# Reading a nanobody interface one variant at a time

The target is a nuclear transport factor 2 family protein from Phenylobacterium sp.: MGIQENKALVERFCSFYGTSDFAAFRDMLADDLTWWINGKPHLFAGAGTMTKAQYIDMLRTNGGALEGGMTMTVVGMVAEGDRVAAELKSHAVTKAGKVYSNDYHILFELRDGKIVKVREYLDPMHGLEVFFG

The starting binder is a 119-residue nanobody: EVQLVESGGGVVQPGGSLRLSCAASGSIFFPNNMAWYRQAPGKQRELVALIEWKGSTNSADSVKGRFTISRVNAKDTVYLQMNSLRPEDTALYYCYMVITFYERKREYWGQGTLVTVSS

Residues are numbered sequentially along each chain, without an antibody numbering scheme. Every structure and binding outcome here is a computer prediction, not a measurement.

The site includes a target loop carrying L43, F44, A45 and G46, a helical stretch carrying Q54, D57 and M58, and a hydrophobic helical patch formed by P124, G127, L128 and F132. The nanobody's CDR1 reaches across these surfaces, its CDR2 meets the stretch around M58, and its CDR3 covers L43, F44 and the hydrophobic patch. Each variant is built on and compared with the baseline, meaning the best design so far.

## CDR3 and its neighbouring loops

The model suggests that F101T leaves affinity for the target far lower than before. In the baseline, the binder's F101 ring nestles among target F44, P124, G127, L128 and F132. The variant has no reliable pose, but threonine is probably too small and polar to fill that greasy space.

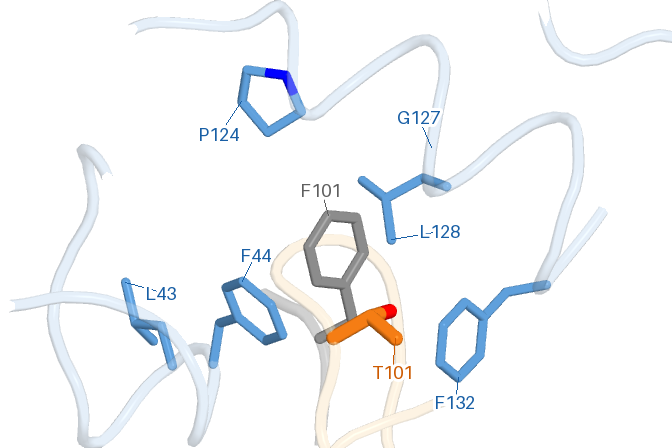
F101T is overlaid on the baseline pose, with the old side chain gray, the new one orange and target residues, including F44, P124, L128 and F132, blue. Here and below, any dashes link polar atoms that lie close in one sampled model; the discussion ignores those that don't recur across predictions.

The predicted interaction between the target and the F29M+F101P variant suffers badly. The binder's F29 normally lies against target A65, F131 and F132, so both mutations take an aromatic ring away from F132. Proline also restricts the CDR3 backbone. The model cannot place this variant with confidence, and the two effects cannot be separated.

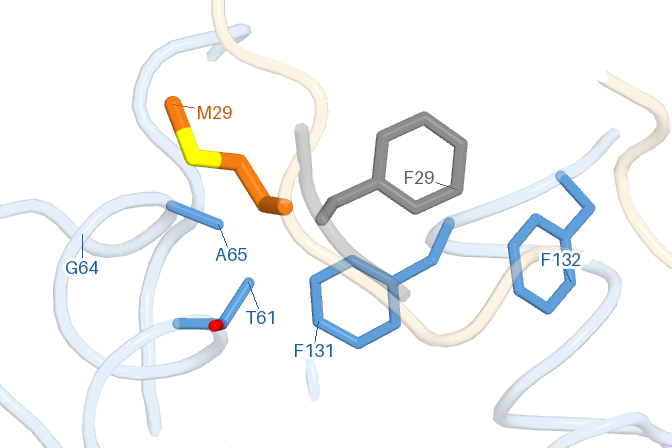
F29M is shown beside target A65, F131 and F132.

The computed outcome of F101L+Y102W for engagement of the target is a loss. The binder's Y102 rests on target L43 and P124, and its backbone hydrogen-bonds to that of L43. Both replacements are hydrophobic, yet no dependable pose emerges, which suggests that shape matters here as well as greasiness.

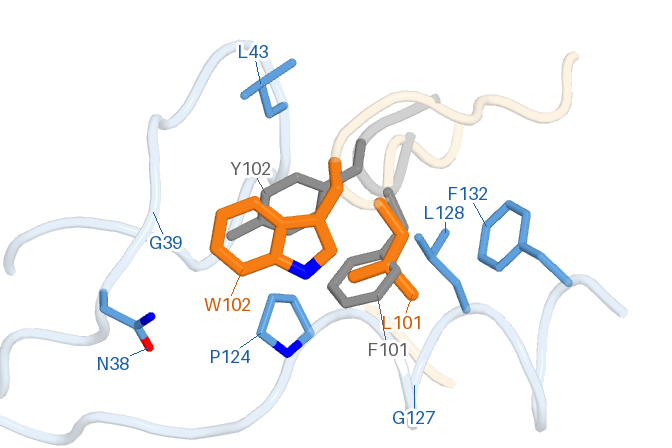
F101L+Y102W is shown with target L43, P124, L128 and F132.

The modelled interface after N33E+I99T is plausibly much less stable. The binder's N33 only grazes target A45, while its I99 leans on target F132. The new contacts are uncertain, but adding a charge and a hydroxyl beside nonpolar surfaces may be costly, since both prefer to stay hydrated.

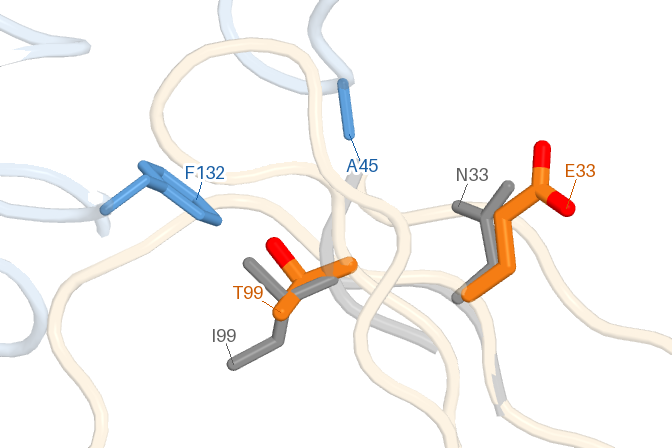
N33E+I99T is overlaid on the baseline pose near target A45 and F132.

With W53Y on the binder, predicted affinity falls steeply relative to the baseline. This CDR2 tryptophan lies against target D57 and M58. Tyrosine stays aromatic, but its smaller ring may cover that surface less well, though there is no trustworthy pose to confirm it.

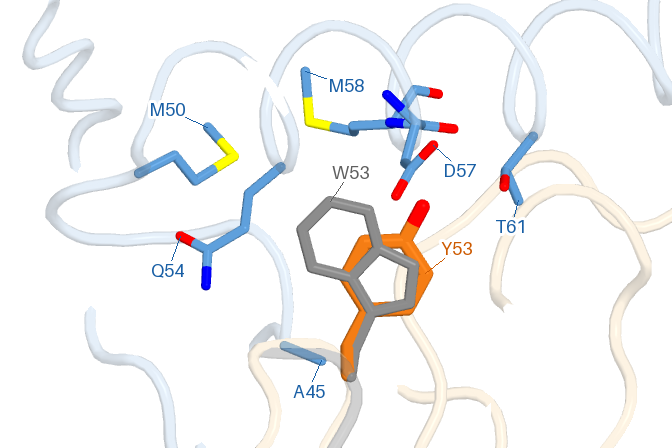
W53Y is overlaid on the baseline pose near target Q54, D57 and M58.

## Around the target's F132

Following F101M+R106Y, the complex is predicted to show severely impaired binding. Both original CDR3 residues touch target F132. Methionine replaces a flat ring with a flexible chain, and tyrosine does the reverse while removing a charge. Either could spoil the fit, and the model settles on no clear arrangement.

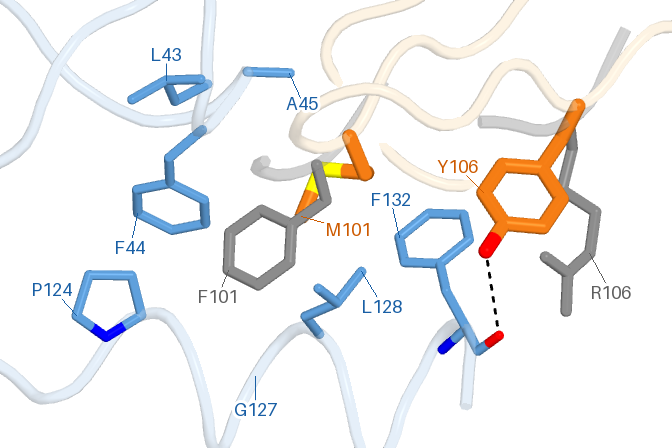
F101M+R106Y is shown with target F44, P124, L128 and F132.

The model suggests that F30Y+N33Q leaves affinity much lower than before. The binder's F30 sits among target F44, F131 and F132, an aromatic cluster where an added hydroxyl may lack a partner. Glutamine also lengthens the binder's side chain near target A45. With the pose unresolved, neither mutation can be singled out.

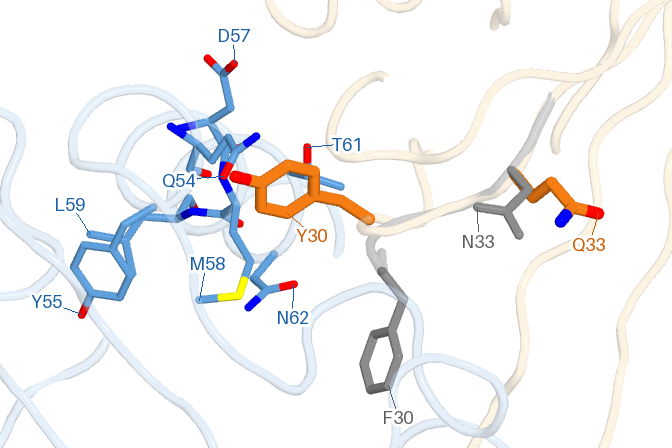
F30Y+N33Q is overlaid on the baseline pose near target D57, M58, T61 and N62.

The modelled interaction between the target and the R106M variant suffers. Methionine keeps a long, flexible chain but lacks arginine's flat, positively charged tip, a group that can pair well with aromatic rings and backbone carbonyls. That tip may matter beside target F132, although the variant's placement is uncertain.

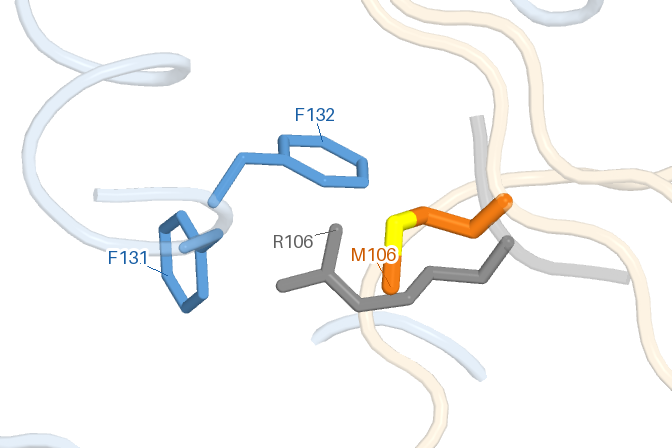
R106M is shown beside target F131 and F132.

For engagement of the target, the predicted outcome of R106F is a large loss. Phenylalanine could in principle stack on target F132, where the arginine rests, but no convincing pose results. Together with R106M, this suggests that hydrophobic contact alone cannot replace what arginine supplies.

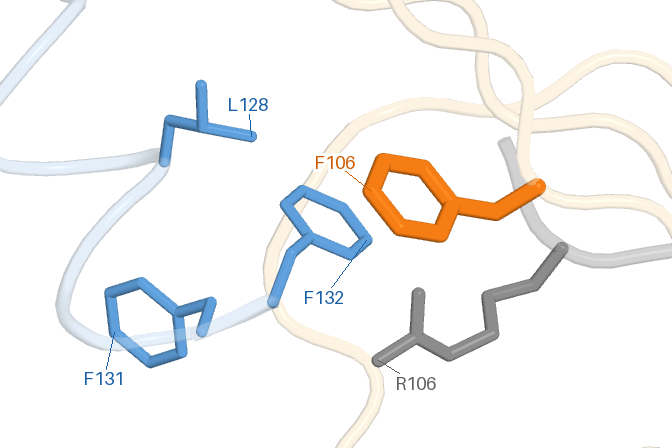
R106F is shown with target L128, F131 and F132.

After F29H+Y102F, the computed interface is plausibly far less stable. Histidine brings a more polar ring to the binder position that meets target A65, F131 and F132. Y102F removes the hydroxyl from the ring lying on target L43 and P124. Either change may contribute, and the new contacts cannot be read reliably.

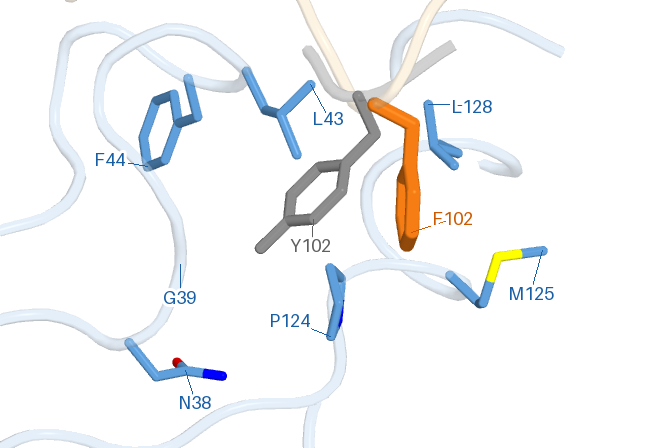
Y102F is overlaid on the baseline pose near target N38, L43 and P124.

With F29L+I99F on the binder, predicted affinity roughly matches the baseline. The binder's L29 keeps target F131 but gives up A65 and F132, while its F99 touches target F132 as isoleucine does. Nearby, binder F30 leaves the aromatic cluster for target M58 and T61, and binder I28 also reaches T61. Gains and losses may cancel. The starting sequence remains the baseline.

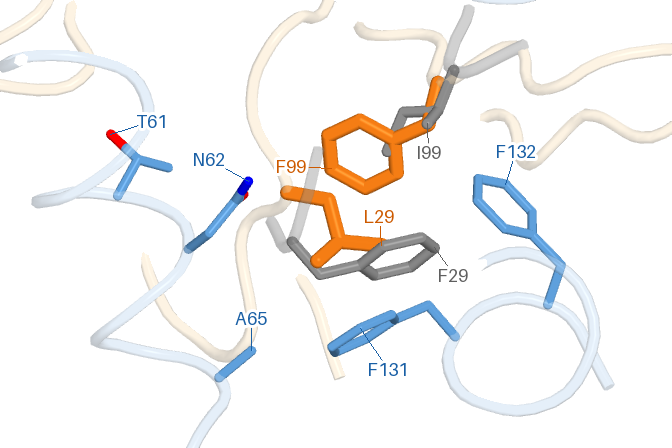
F29L+I99F is shown with target T61, A65, F131 and F132.

## CDR1 and CDR3 along the target's F44 loop

Following P31F, the complex shows improved binding in the model. The binder's proline touches target F44, A45, G46 and M58; phenylalanine lets go of F44, keeps the rest and extends to M50. A ring lying against these pliable methionines plausibly buries more nonpolar surface. Its neighbours adjust too: binder F30 trades the aromatic cluster for target D57 and M58, and binder I28 meets target T61. P31F joins the baseline.

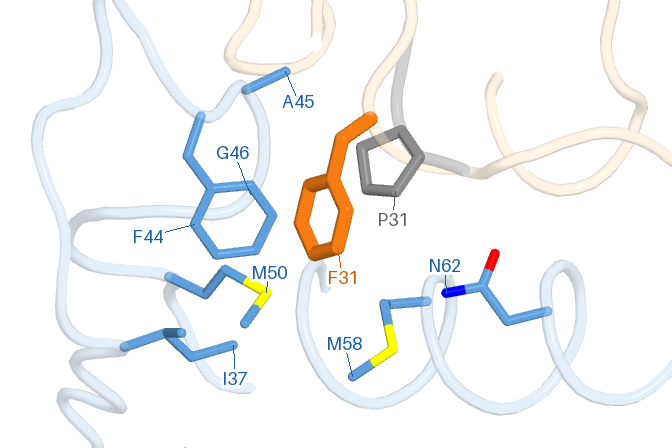
P31F is shown with target A45, G46, M50 and M58.

The model suggests that T100S+F101Y leaves affinity higher than before. The binder's T100 only brushes target L43 and A45, and serine brushes A45 alone. Binder Y101 retains target L128 and F132 but loses F44 and P124, and binder Y102 also loses target F44. An aromatic ring is preserved at 101, but these sparser contacts do not explain the gain. Both mutations are carried forward, with no way to divide the credit.

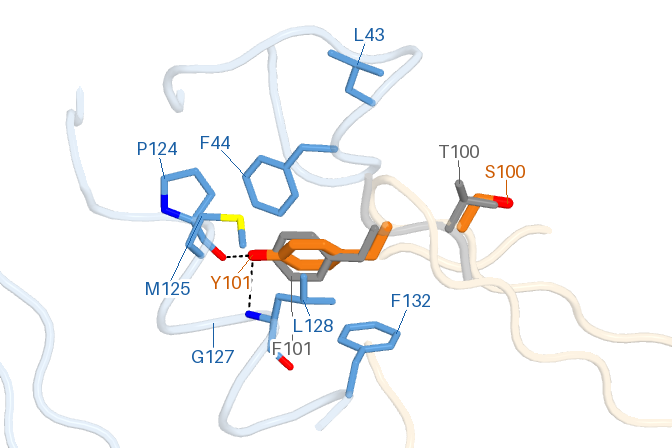
T100S+F101Y is shown with target F44, P124, L128 and F132.

The predicted interaction between the target and the F31V+Y101L variant suffers greatly. The binder's V31 keeps target A45 and M58 and gains a backbone hydrogen bond to N62, but no longer reaches G46 or M50. Its L101 adds target F44 and G127 to L128 and F132. Binder F30 swings from target D57 and M58 back to F44, binder W53 takes up the vacated contacts, and binder I28 loses target T61. Smaller aliphatic side chains may touch the site without filling it as the rings do.

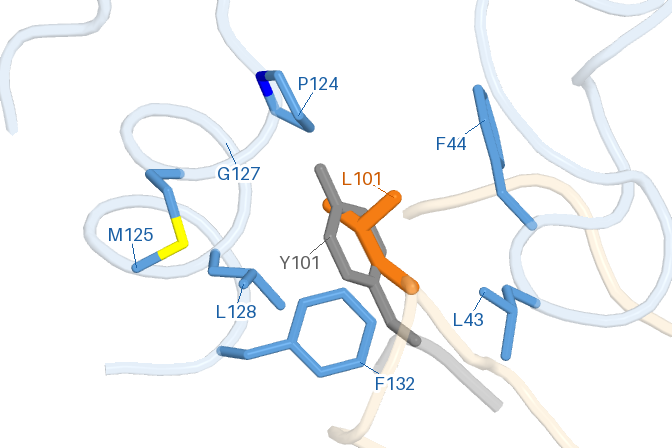
Y101L is shown with target F44, G127, L128 and F132.

## The target's helical surfaces

The outcome of F30L for engagement of the target is a predicted loss. Like phenylalanine, the binder's L30 lies on target D57, M58 and T61 and hydrogen-bonds through its backbone to N62. The differences are next door: binder F29 gains target F44 and N62, while binder F31 exchanges target M50 for F44. The larger ring at 30 may help hold CDR1 in a more favorable position.

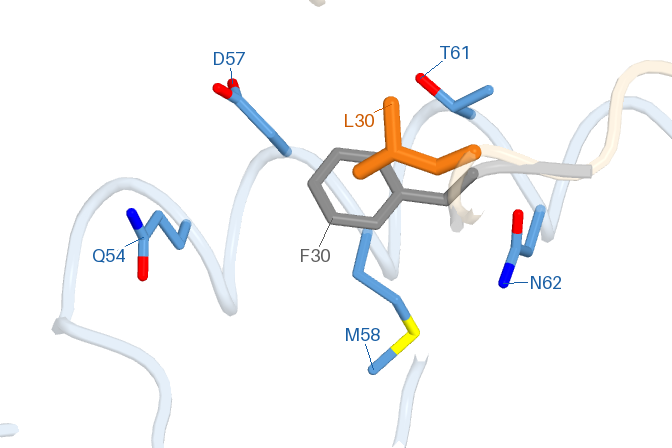
F30L is shown with target D57, M58, T61 and N62.

After F30Y+R106P, the modelled interface is plausibly much less stable. In this baseline, the binder's R106 both rests on target F132 and hydrogen-bonds to its backbone, a bond that proline cannot donate. Tyrosine adds a hydroxyl to the ring lying along target D57, M58 and T61. No firm pose is available to show how either change is accommodated.

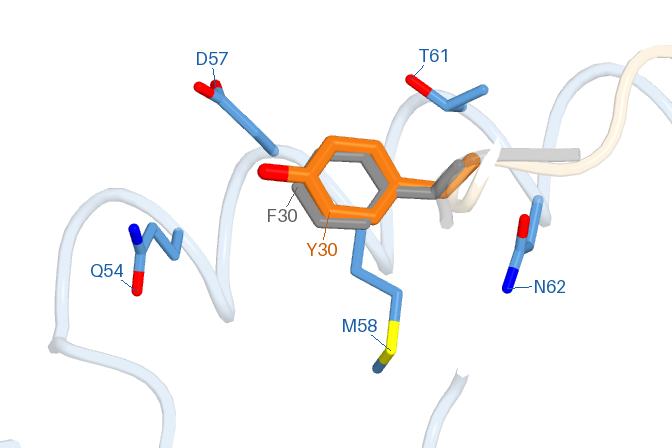
F30Y is shown beside target Q54, D57, M58 and T61.

With I99M+E103P on the binder, expected affinity rises relative to the baseline. The binder's M99 keeps the contact with target F132. Its E103 has no lasting partner on the target, whereas P103 settles against target L128, offering a nonpolar surface and perhaps stiffening CDR3. Elsewhere, binder S27, F29 and W53 gain target A65, F44 and Q54, respectively. Either mutation could be responsible, and both enter the baseline.

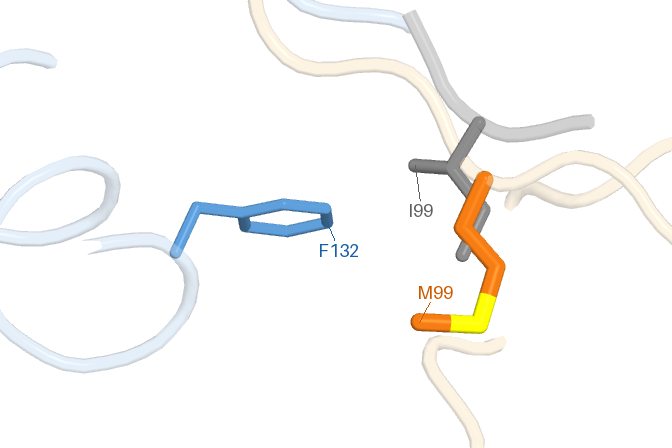
I99M is shown beside target F132.

Following F31Y+W53Q, the complex is predicted to show greatly impaired binding. The binder's F31 covers target A45, G46, M50 and M58, while its W53 lies on target M50 and Q54 and hydrogen-bonds to the backbone of A45. Both replacements add polarity around M50, and glutamine gives up a broad ring. That may undo the packing, though the variant cannot be placed reliably. Neither mutation is kept.

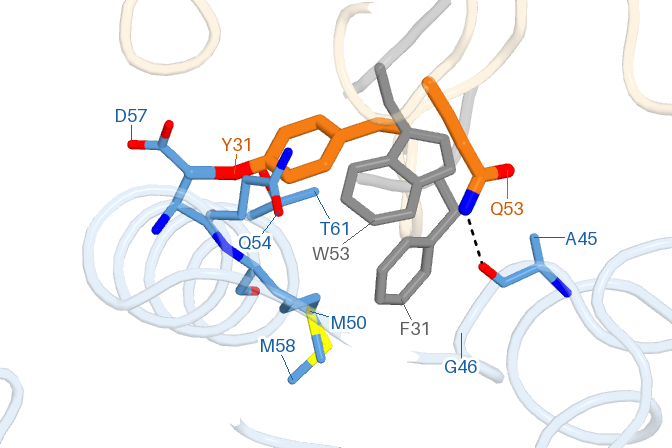
F31Y+W53Q is shown with target A45, M50, Q54 and M58.

## The whole interface

The best design overall carries P31F+I99M+T100S+F101Y+E103P, has a confidently modelled interface and is predicted to bind far better than the starting nanobody: EVQLVESGGGVVQPGGSLRLSCAASGSIFFFNNMAWYRQAPGKQRELVALIEWKGSTNSADSVKGRFTISRVNAKDTVYLQMNSLRPEDTALYYCYMVMSYYPRKREYWGQGTLVTVSS

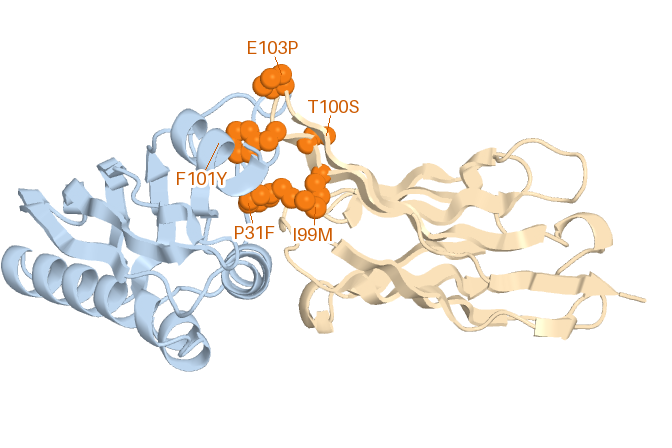
The final complex shows the target in pale blue and the binder in pale orange, with side chains that differ from the start as orange spheres.

The predictions favor a binder that lays large rings over this target's nonpolar surfaces. In CDR1, that means F30 along target D57, M58 and T61, and F31 against target A45, G46, M50 and M58. The binder's F29 bridges target F44 and F132, although leucine is tolerated there alongside I99F in the starting design. In CDR2, tryptophan is favored at 53, where it ends up combining packing with a hydrogen bond to the backbone of target A45.

In CDR3, the predictions favor an aromatic residue at 101. In the final model, Y101 meets target F44, P124, G127, L128 and F132 and hydrogen-bonds to the backbone of P124. Around it, the favored binder keeps a hydrophobic side chain at 99, the backbone pairing of Y102 with target L43, and arginine at 106 for packing and hydrogen bonding at target F132. The binder's S100 and P103 are supported only as members of paired changes.

The changes to avoid, by these predictions, are smaller side chains at binder positions 30 and 53, nonaromatic residues at 101, and hydrophobic substitutes for R106. Added polarity in CDR1 also fares poorly, though it is never tested as a single mutation.